# Designing a minibinder for a flavin reductase family protein

A glutamate in a helix, with one phenylalanine next in the chain and another in a nearby loop, sets a negative charge amid greasy side chains at this site. The target is a flavin reductase family protein from Methanobacteriaceae, possibly one domain of it. All structures and effects on binding here are computed, and none is measured.

Target sequence: MPGVEMVDKVIPTASHVPFDVNEFELADLKEKPSKEINAPGIEGCYAWMECKLHNIYEDEYEGFPYLLILGKVVHLEVDDDIYNPEDGSWDIDKANPLMMVESDRGMHFCTVSDINKFEPYGAMFPDGKDPLAWMYEKGETRE

Starting 74-residue binder: GIRITVYNFFFFFSDYLLKRLFKNGENKRVVGVVVIEIEDEDGDKEDYLVIIVSPKDKNSKKKIEVADDKEVVV

Structure prediction before any mutation:
Amino acid sequence: MPGVEMVDKVIPTASHVPFDVNEFELADLKEKPSKEINAPGIEGCYAWMECKLHNIYEDEYEGFPYLLILGKVVHLEVDDDIYNPEDGSWDIDKANPLMMVESDRGMHFCTVSDINKFEPYGAMFPDGKDPLAWMYEKGETRE
Amino acid sequence: GIRITVYNFFFFFSDYLLKRLFKNGENKRVVGVVVIEIEDEDGDKEDYLVIIVSPKDKNSKKKIEVADDKEVVV
């Protein structure tokens, strides 16, 4: 999970390269040792999800093939500068998540900011209650 | 029950990930990524990464060959 400062490393790894080309050497990336799995992460990200393959579902829609891949998250690591241990929140404005959005002019790199500009969804109602809570009353824990 | 929490993260470095998961990963592309939380019948909560993949070459044979490692970091 890279921040926007890594955009120049992402572009080389998105190119069509032979299977035997090492993307770490191509983009001058450094390995980050994982805690629960053998596969390394990429150093310099703000967060890492270590995953094991759970299942693969193969399907198609109107002749267009696709796969759904489920990876079980066995470890999550967040940069200490981003993570708040008191409430489990992330400083997204500091993380500067690398995002991509599509317009009529093409694909654009961007980030997310101003996450505190609006109150949380549930707090925006007069009674501070989620109006959809009736959909979750049976078989689910909400807190 | 199942609780789904969606994270709107674009997965970057996807070519590297696909090469670790599949023997022919260079012929695939990631078209979507979401994280979900699943609660089983025993009340245990587990987070799953859902990756949506399509072939790069529309004329290639559809054959899934999973690599031996079966592990990735996102």

The binder's third and fourth strands pair with target strands, while its first helix and the preceding loop cover the glutamate and an adjoining hydrophobic patch. Every change is made in the binder, on the running best.

## The loop and first helix

What do Phe12His and Tyr16Ile do? They are predicted to strengthen binding and become the running best. His12 keeps most of phenylalanine's contacts, including target Pro2, Val10 and Phe109, and adds a hydrogen bond to target Leu98's backbone. Ile16 touches target Glu23 as well as Phe24. Either change could be responsible.

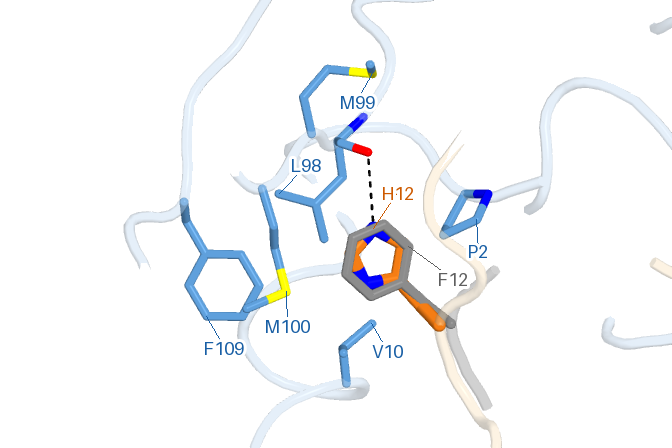
Phe12His beside target Pro2, Val10, Leu98 and Phe109, with the old side chain gray, the new one orange and target residues blue. Here and below, any dashes link polar atoms that lie close in one sampled model; a bond that most other predictions lack is treated as absent in the text.

How do Asp15Gly and Glu26Arg fare? Computed binding goes down. Gly15 removes a negative charge near target Glu23 but hardly reaches the surface, and Arg26 forms a salt bridge with that glutamate. Both look helpful electrostatically, yet binder His12 loses target Phe109 and binder Arg20 loses a hydrogen bond, which may outweigh the gain.

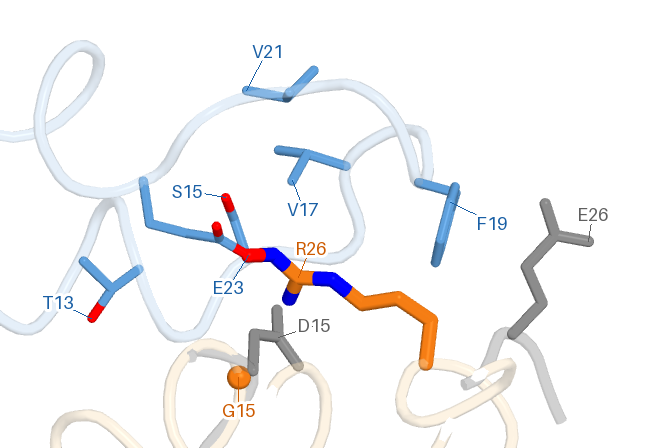
Glu26Arg and Asp15Gly near target Thr13, Phe19 and Glu23.

## The third strand and the hydrophobic patch

What follows from Leu21Phe, Leu49Asp and Pro55Val? The candidate scores far below the running best and cannot be placed reliably on the target. The original residues rest on target Ile69, Cys51 and Pro65, respectively. Burying aspartate's charge within the strand pairing is a plausible cause, though the other changes may contribute.

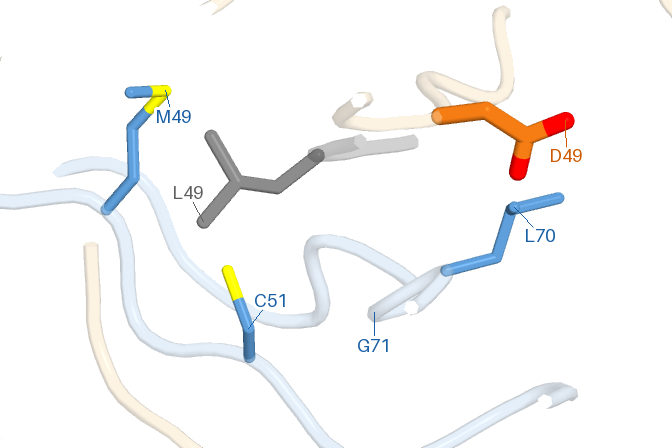
Leu49Asp, laid onto the earlier design's pose, near target Met49, Cys51 and Gly71.

And Gly1Gln, Phe13Asp and Val74Ile? These are predicted to weaken binding. Binder Phe13 fills a largely hydrophobic patch that includes target Pro2, Val10, Leu29 and Ile42. Aspartate keeps only target Thr13 and brings a like charge near Glu23, making it the likeliest cause. Gln1 makes no lasting contact, and Ile74 holds target Met49 as valine does.

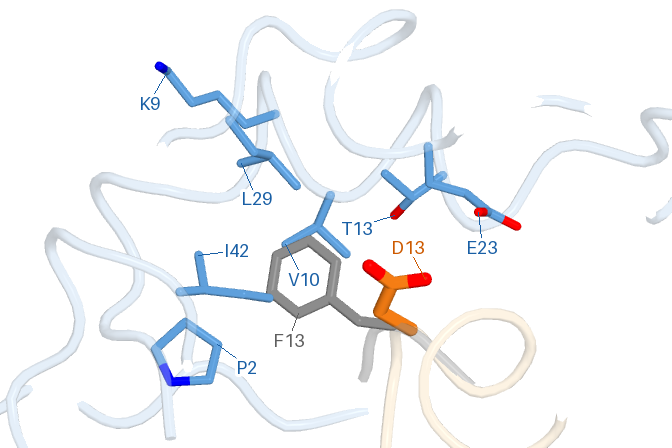
Phe13Asp among target Val10, Thr13, Glu23, Leu29 and Ile42.

## The helix and the paired strands

What about Asp15Arg alone? Computed binding goes up, and the change is kept. Aspartate places its negative charge beside target Glu23, whereas arginine forms a salt bridge with it, lies against target Phe19 and hydrogen-bonds to target Ser15's backbone. Unlike glycine, it both removes the repulsion and supplies new contacts, which probably explains the gain.

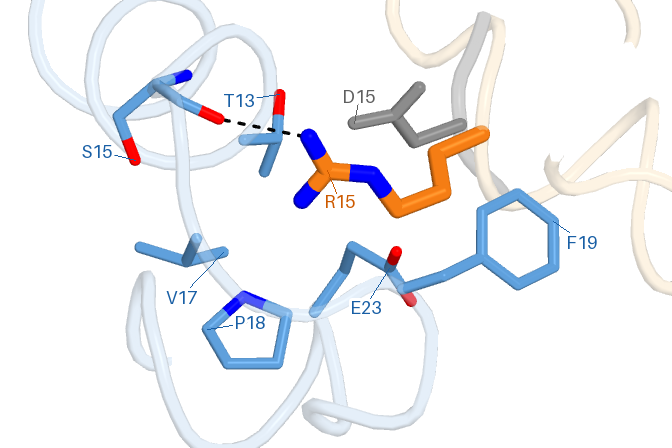
Asp15Arg beside target Ser15, Phe19 and Glu23.

Where do Tyr48Phe, Asp69Val and Val72Ile lead? The candidate scores above the running best and replaces it. Phe48 stays against target His54 and Lys72, suggesting that tyrosine's hydroxyl is dispensable. Val69 grazes target Leu53, and Ile72 preserves the backbone hydrogen bond with target Cys51. These small differences single out no cause.

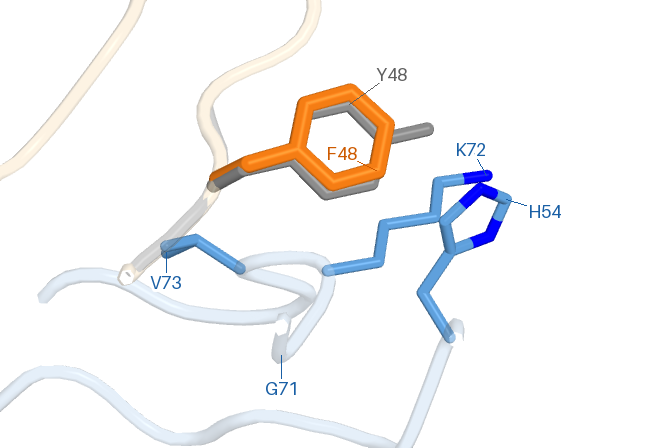
Tyr48Phe beside target His54 and Lys72.

What is the effect of Phe10Pro, Val53Ile and Lys62Glu? The set is computed to be favorable and is carried forward. Binder position 10 shifts from target Met100 to Met99, Ile53 keeps the backbone pairing with target Leu67, and position 62 still only brushes target Pro65. Proline might stiffen the loop, but the contacts offer no clear explanation.

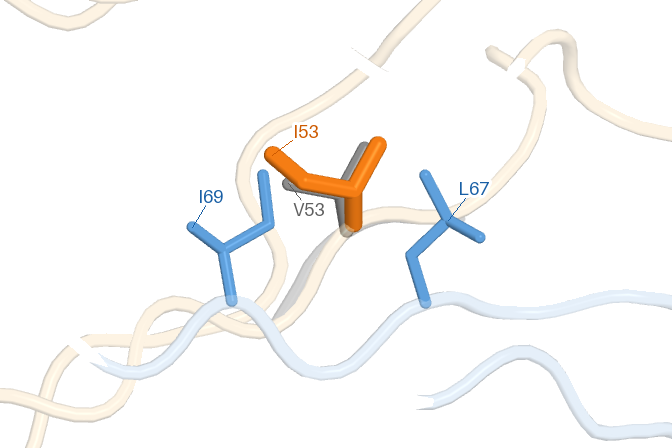
Val53Ile near target Leu67 and Ile69.

How does the binder take Ile64Phe, Glu71Ile and Ile72Asp? Computed binding falls sharply. Phe64 keeps its neighbors and adds a hydrogen bond to target Glu58. However, Ile71 gives up glutamate's hydrogen bonds to the backbone of target Asn38 and Ala39, and the binder's backbone bonds from positions 70 and 72 to target Leu53 and Cys51 disappear. The fourth strand seems to slip out of register.

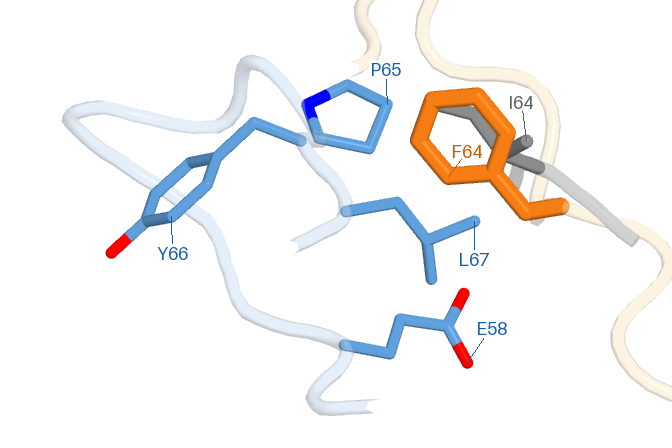
Ile64Phe beside target Glu58, Pro65, Tyr66 and Leu67.

## Side chains facing the target's loops and sheet

What happens with Phe13His and Lys19Tyr? The pair scores below the running best. His13 has no stable hold on the patch that phenylalanine fills. Tyr19 loses lysine's salt bridge to target Glu23 and its hydrogen bonds to the backbone of target Phe19 and Val21. Either loss could account for the result.

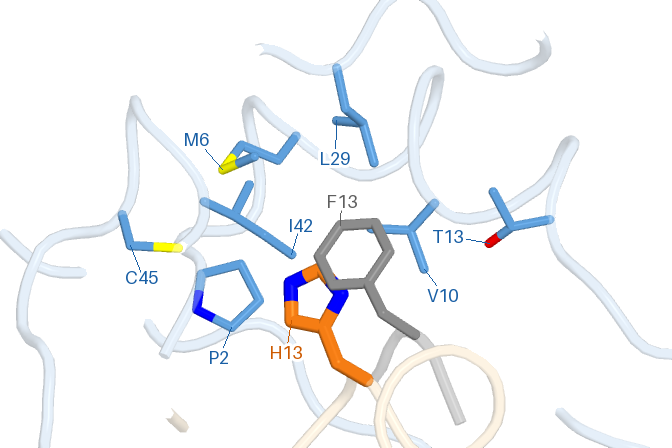
Phe13His near target Pro2, Val10, Leu29 and Ile42.

What comes of Lys19Arg, Lys61Val and Glu71Asp? They are predicted to weaken binding greatly. Arg19 reproduces lysine's contacts, but Val61 lets go of target Gly63 and Phe64. The shorter Asp71 gains a salt bridge with target Lys52 while losing the hydrogen bond to target Ala39. The latter two changes are the likelier causes.

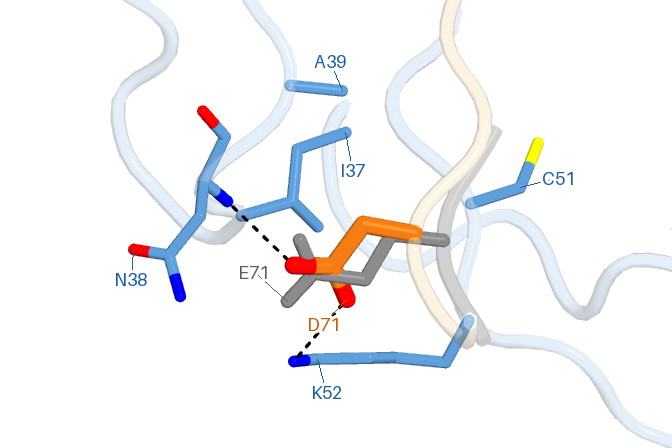
Glu71Asp near target Ile37, Asn38, Ala39 and Lys52.

How do Val35Ile, Leu49Phe and Asn59Leu compare? They score far below the running best. Ile35 still meets target Met49, and position 59 remains marginal. Phe49 keeps the backbone bond with target Gly71 but moves its packing from target Cys51 to Met49, while binder Glu71 loses its bond to target Ala39. The ring may crowd the strands, though the contacts hardly explain so large a drop.

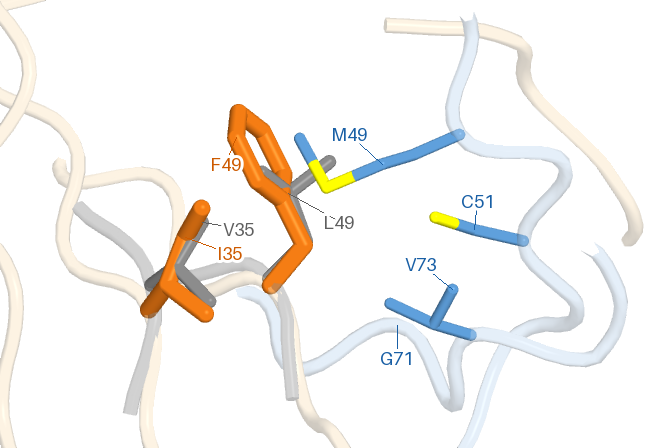
Leu49Phe and Val35Ile near target Met49, Cys51 and Gly71.

What about Phe48Thr, Ala67Val and Glu71Tyr? Computed binding goes down. Thr48 touches target Leu70 in place of the ring's contacts with His54 and Lys72, and Val67 has no persistent partner. Tyr71 lies against target Ile37, Asn38 and Lys52 without glutamate's hydrogen bonds, so packing may be a poor substitute for them.

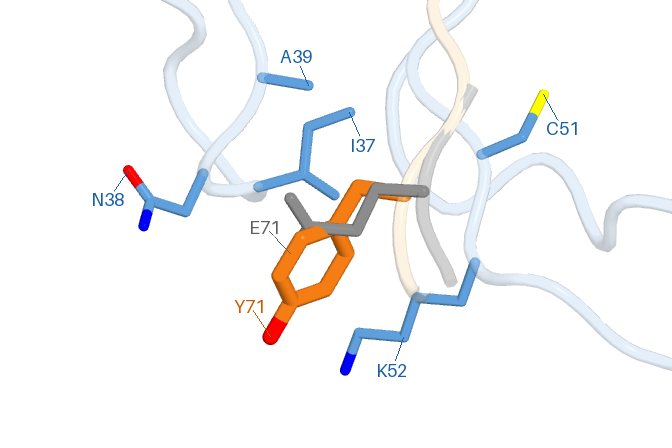
Glu71Tyr beside target Ile37, Asn38 and Lys52.

## The strands and their flanking loops

What do Arg20Lys, Phe48Glu and Glu62Leu bring? They are computed to be highly unfavorable, leaving no dependable model of the complex. In the running best, Arg20 hydrogen-bonds to target Pro40's backbone, Phe48 covers target His54 and Lys72, and Glu62 is peripheral. Losing the arginine or the ring could matter, but their effects cannot be separated.

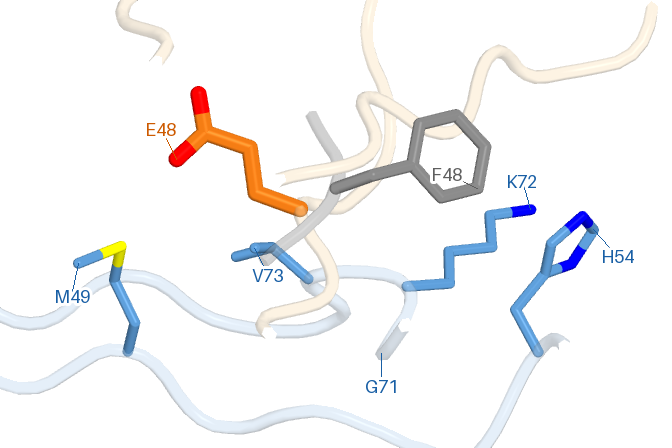
Phe48Glu, laid onto the earlier design's pose, near target His54 and Lys72.

What does Lys70Phe do by itself? It is predicted to weaken binding. The backbone bond with target Leu53 survives, but the ring finds no packing partner, and neighboring binder Glu71 loses its hydrogen bond to target Ala39. The cost may therefore be indirect.

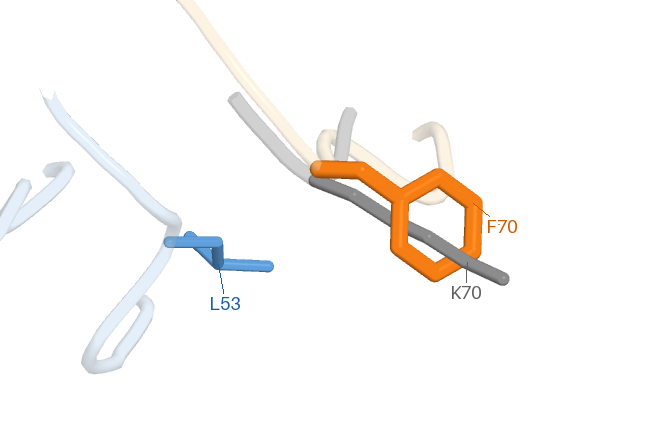
Lys70Phe beside target Leu53.

Where do Gly25Gln, Leu49Lys and Lys70Val leave the design? It scores far below the running best, with its position on the target uncertain. Gly25 only skims target Phe19, and Lys70 pairs through its backbone. Lys49, like aspartate earlier, would put a charge where leucine meets target Cys51, a plausible but unisolated cause.

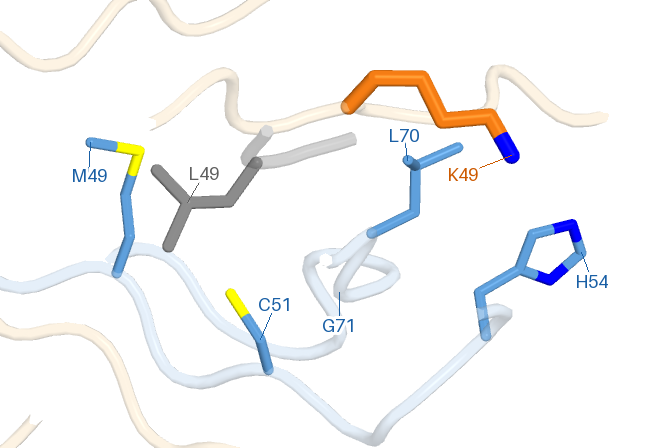
Leu49Lys, laid onto the earlier design's pose, near target Met49, Cys51 and Gly71.

How do Phe13Asp, Asp47Glu and Ala67Gly fare? Computed binding declines. Glu47 preserves the pairing with target Val73, and Gly67 gives up only faint contacts. Asp13 again vacates the hydrophobic patch, and binder His12 again loses its bond to target Leu98, suggesting that phenylalanine also steadies its neighbor.

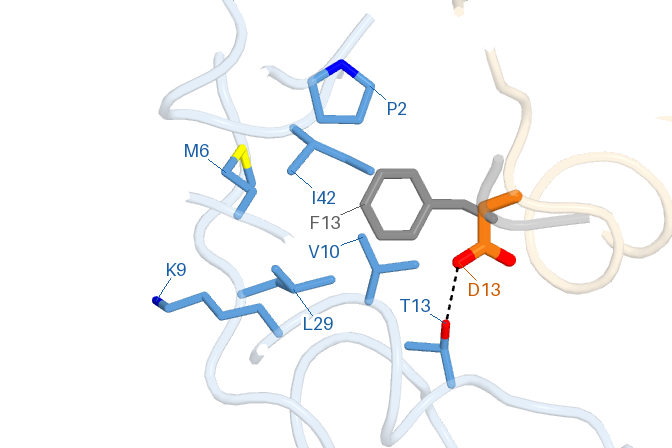
Phe13Asp near target Pro2, Val10, Thr13, Leu29 and Ile42.

## What the target wants

The best design carries Phe10Pro, Phe12His, Asp15Arg, Tyr16Ile, Tyr48Phe, Val53Ile, Lys62Glu, Asp69Val and Val72Ile. It scores far above the start, with a confidently predicted interface.

Final sequence: GIRITVYNFPFHFSRILLKRLFKNGENKRVVGVVVIEIEDEDGDKEDFLVIIISPKDKNSKEKIEVADVKEIVV

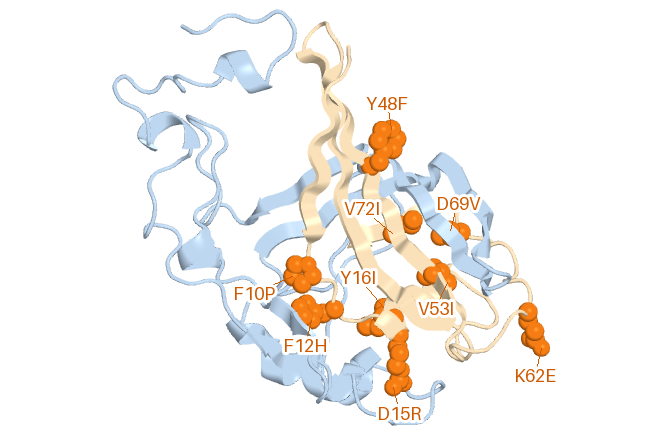
The final complex, with the target pale blue, the binder pale orange and side chains that differ from the start as orange spheres.

The predictions favor a binder that pairs its backbone with target residues 49–53 and 67–73. Along those strands they favor a medium-sized hydrophobic side chain at binder position 49, an aromatic ring at 48, lysine over phenylalanine at 70, and glutamate at 71 to reach the backbone of target Asn38 and Ala39.

On the other side of the interface, they favor binder Phe13 in the hydrophobic patch, His12 bonding to target Leu98, and positive charges at binder positions 15 and 19 around target Glu23. Most of these preferences are inferred from grouped changes, and only Asp15Arg is an isolated gain. The predictions argue against acid at binder position 15, polar residues at 13, charge or extra bulk at 49, and any change that disturbs the strand pairing.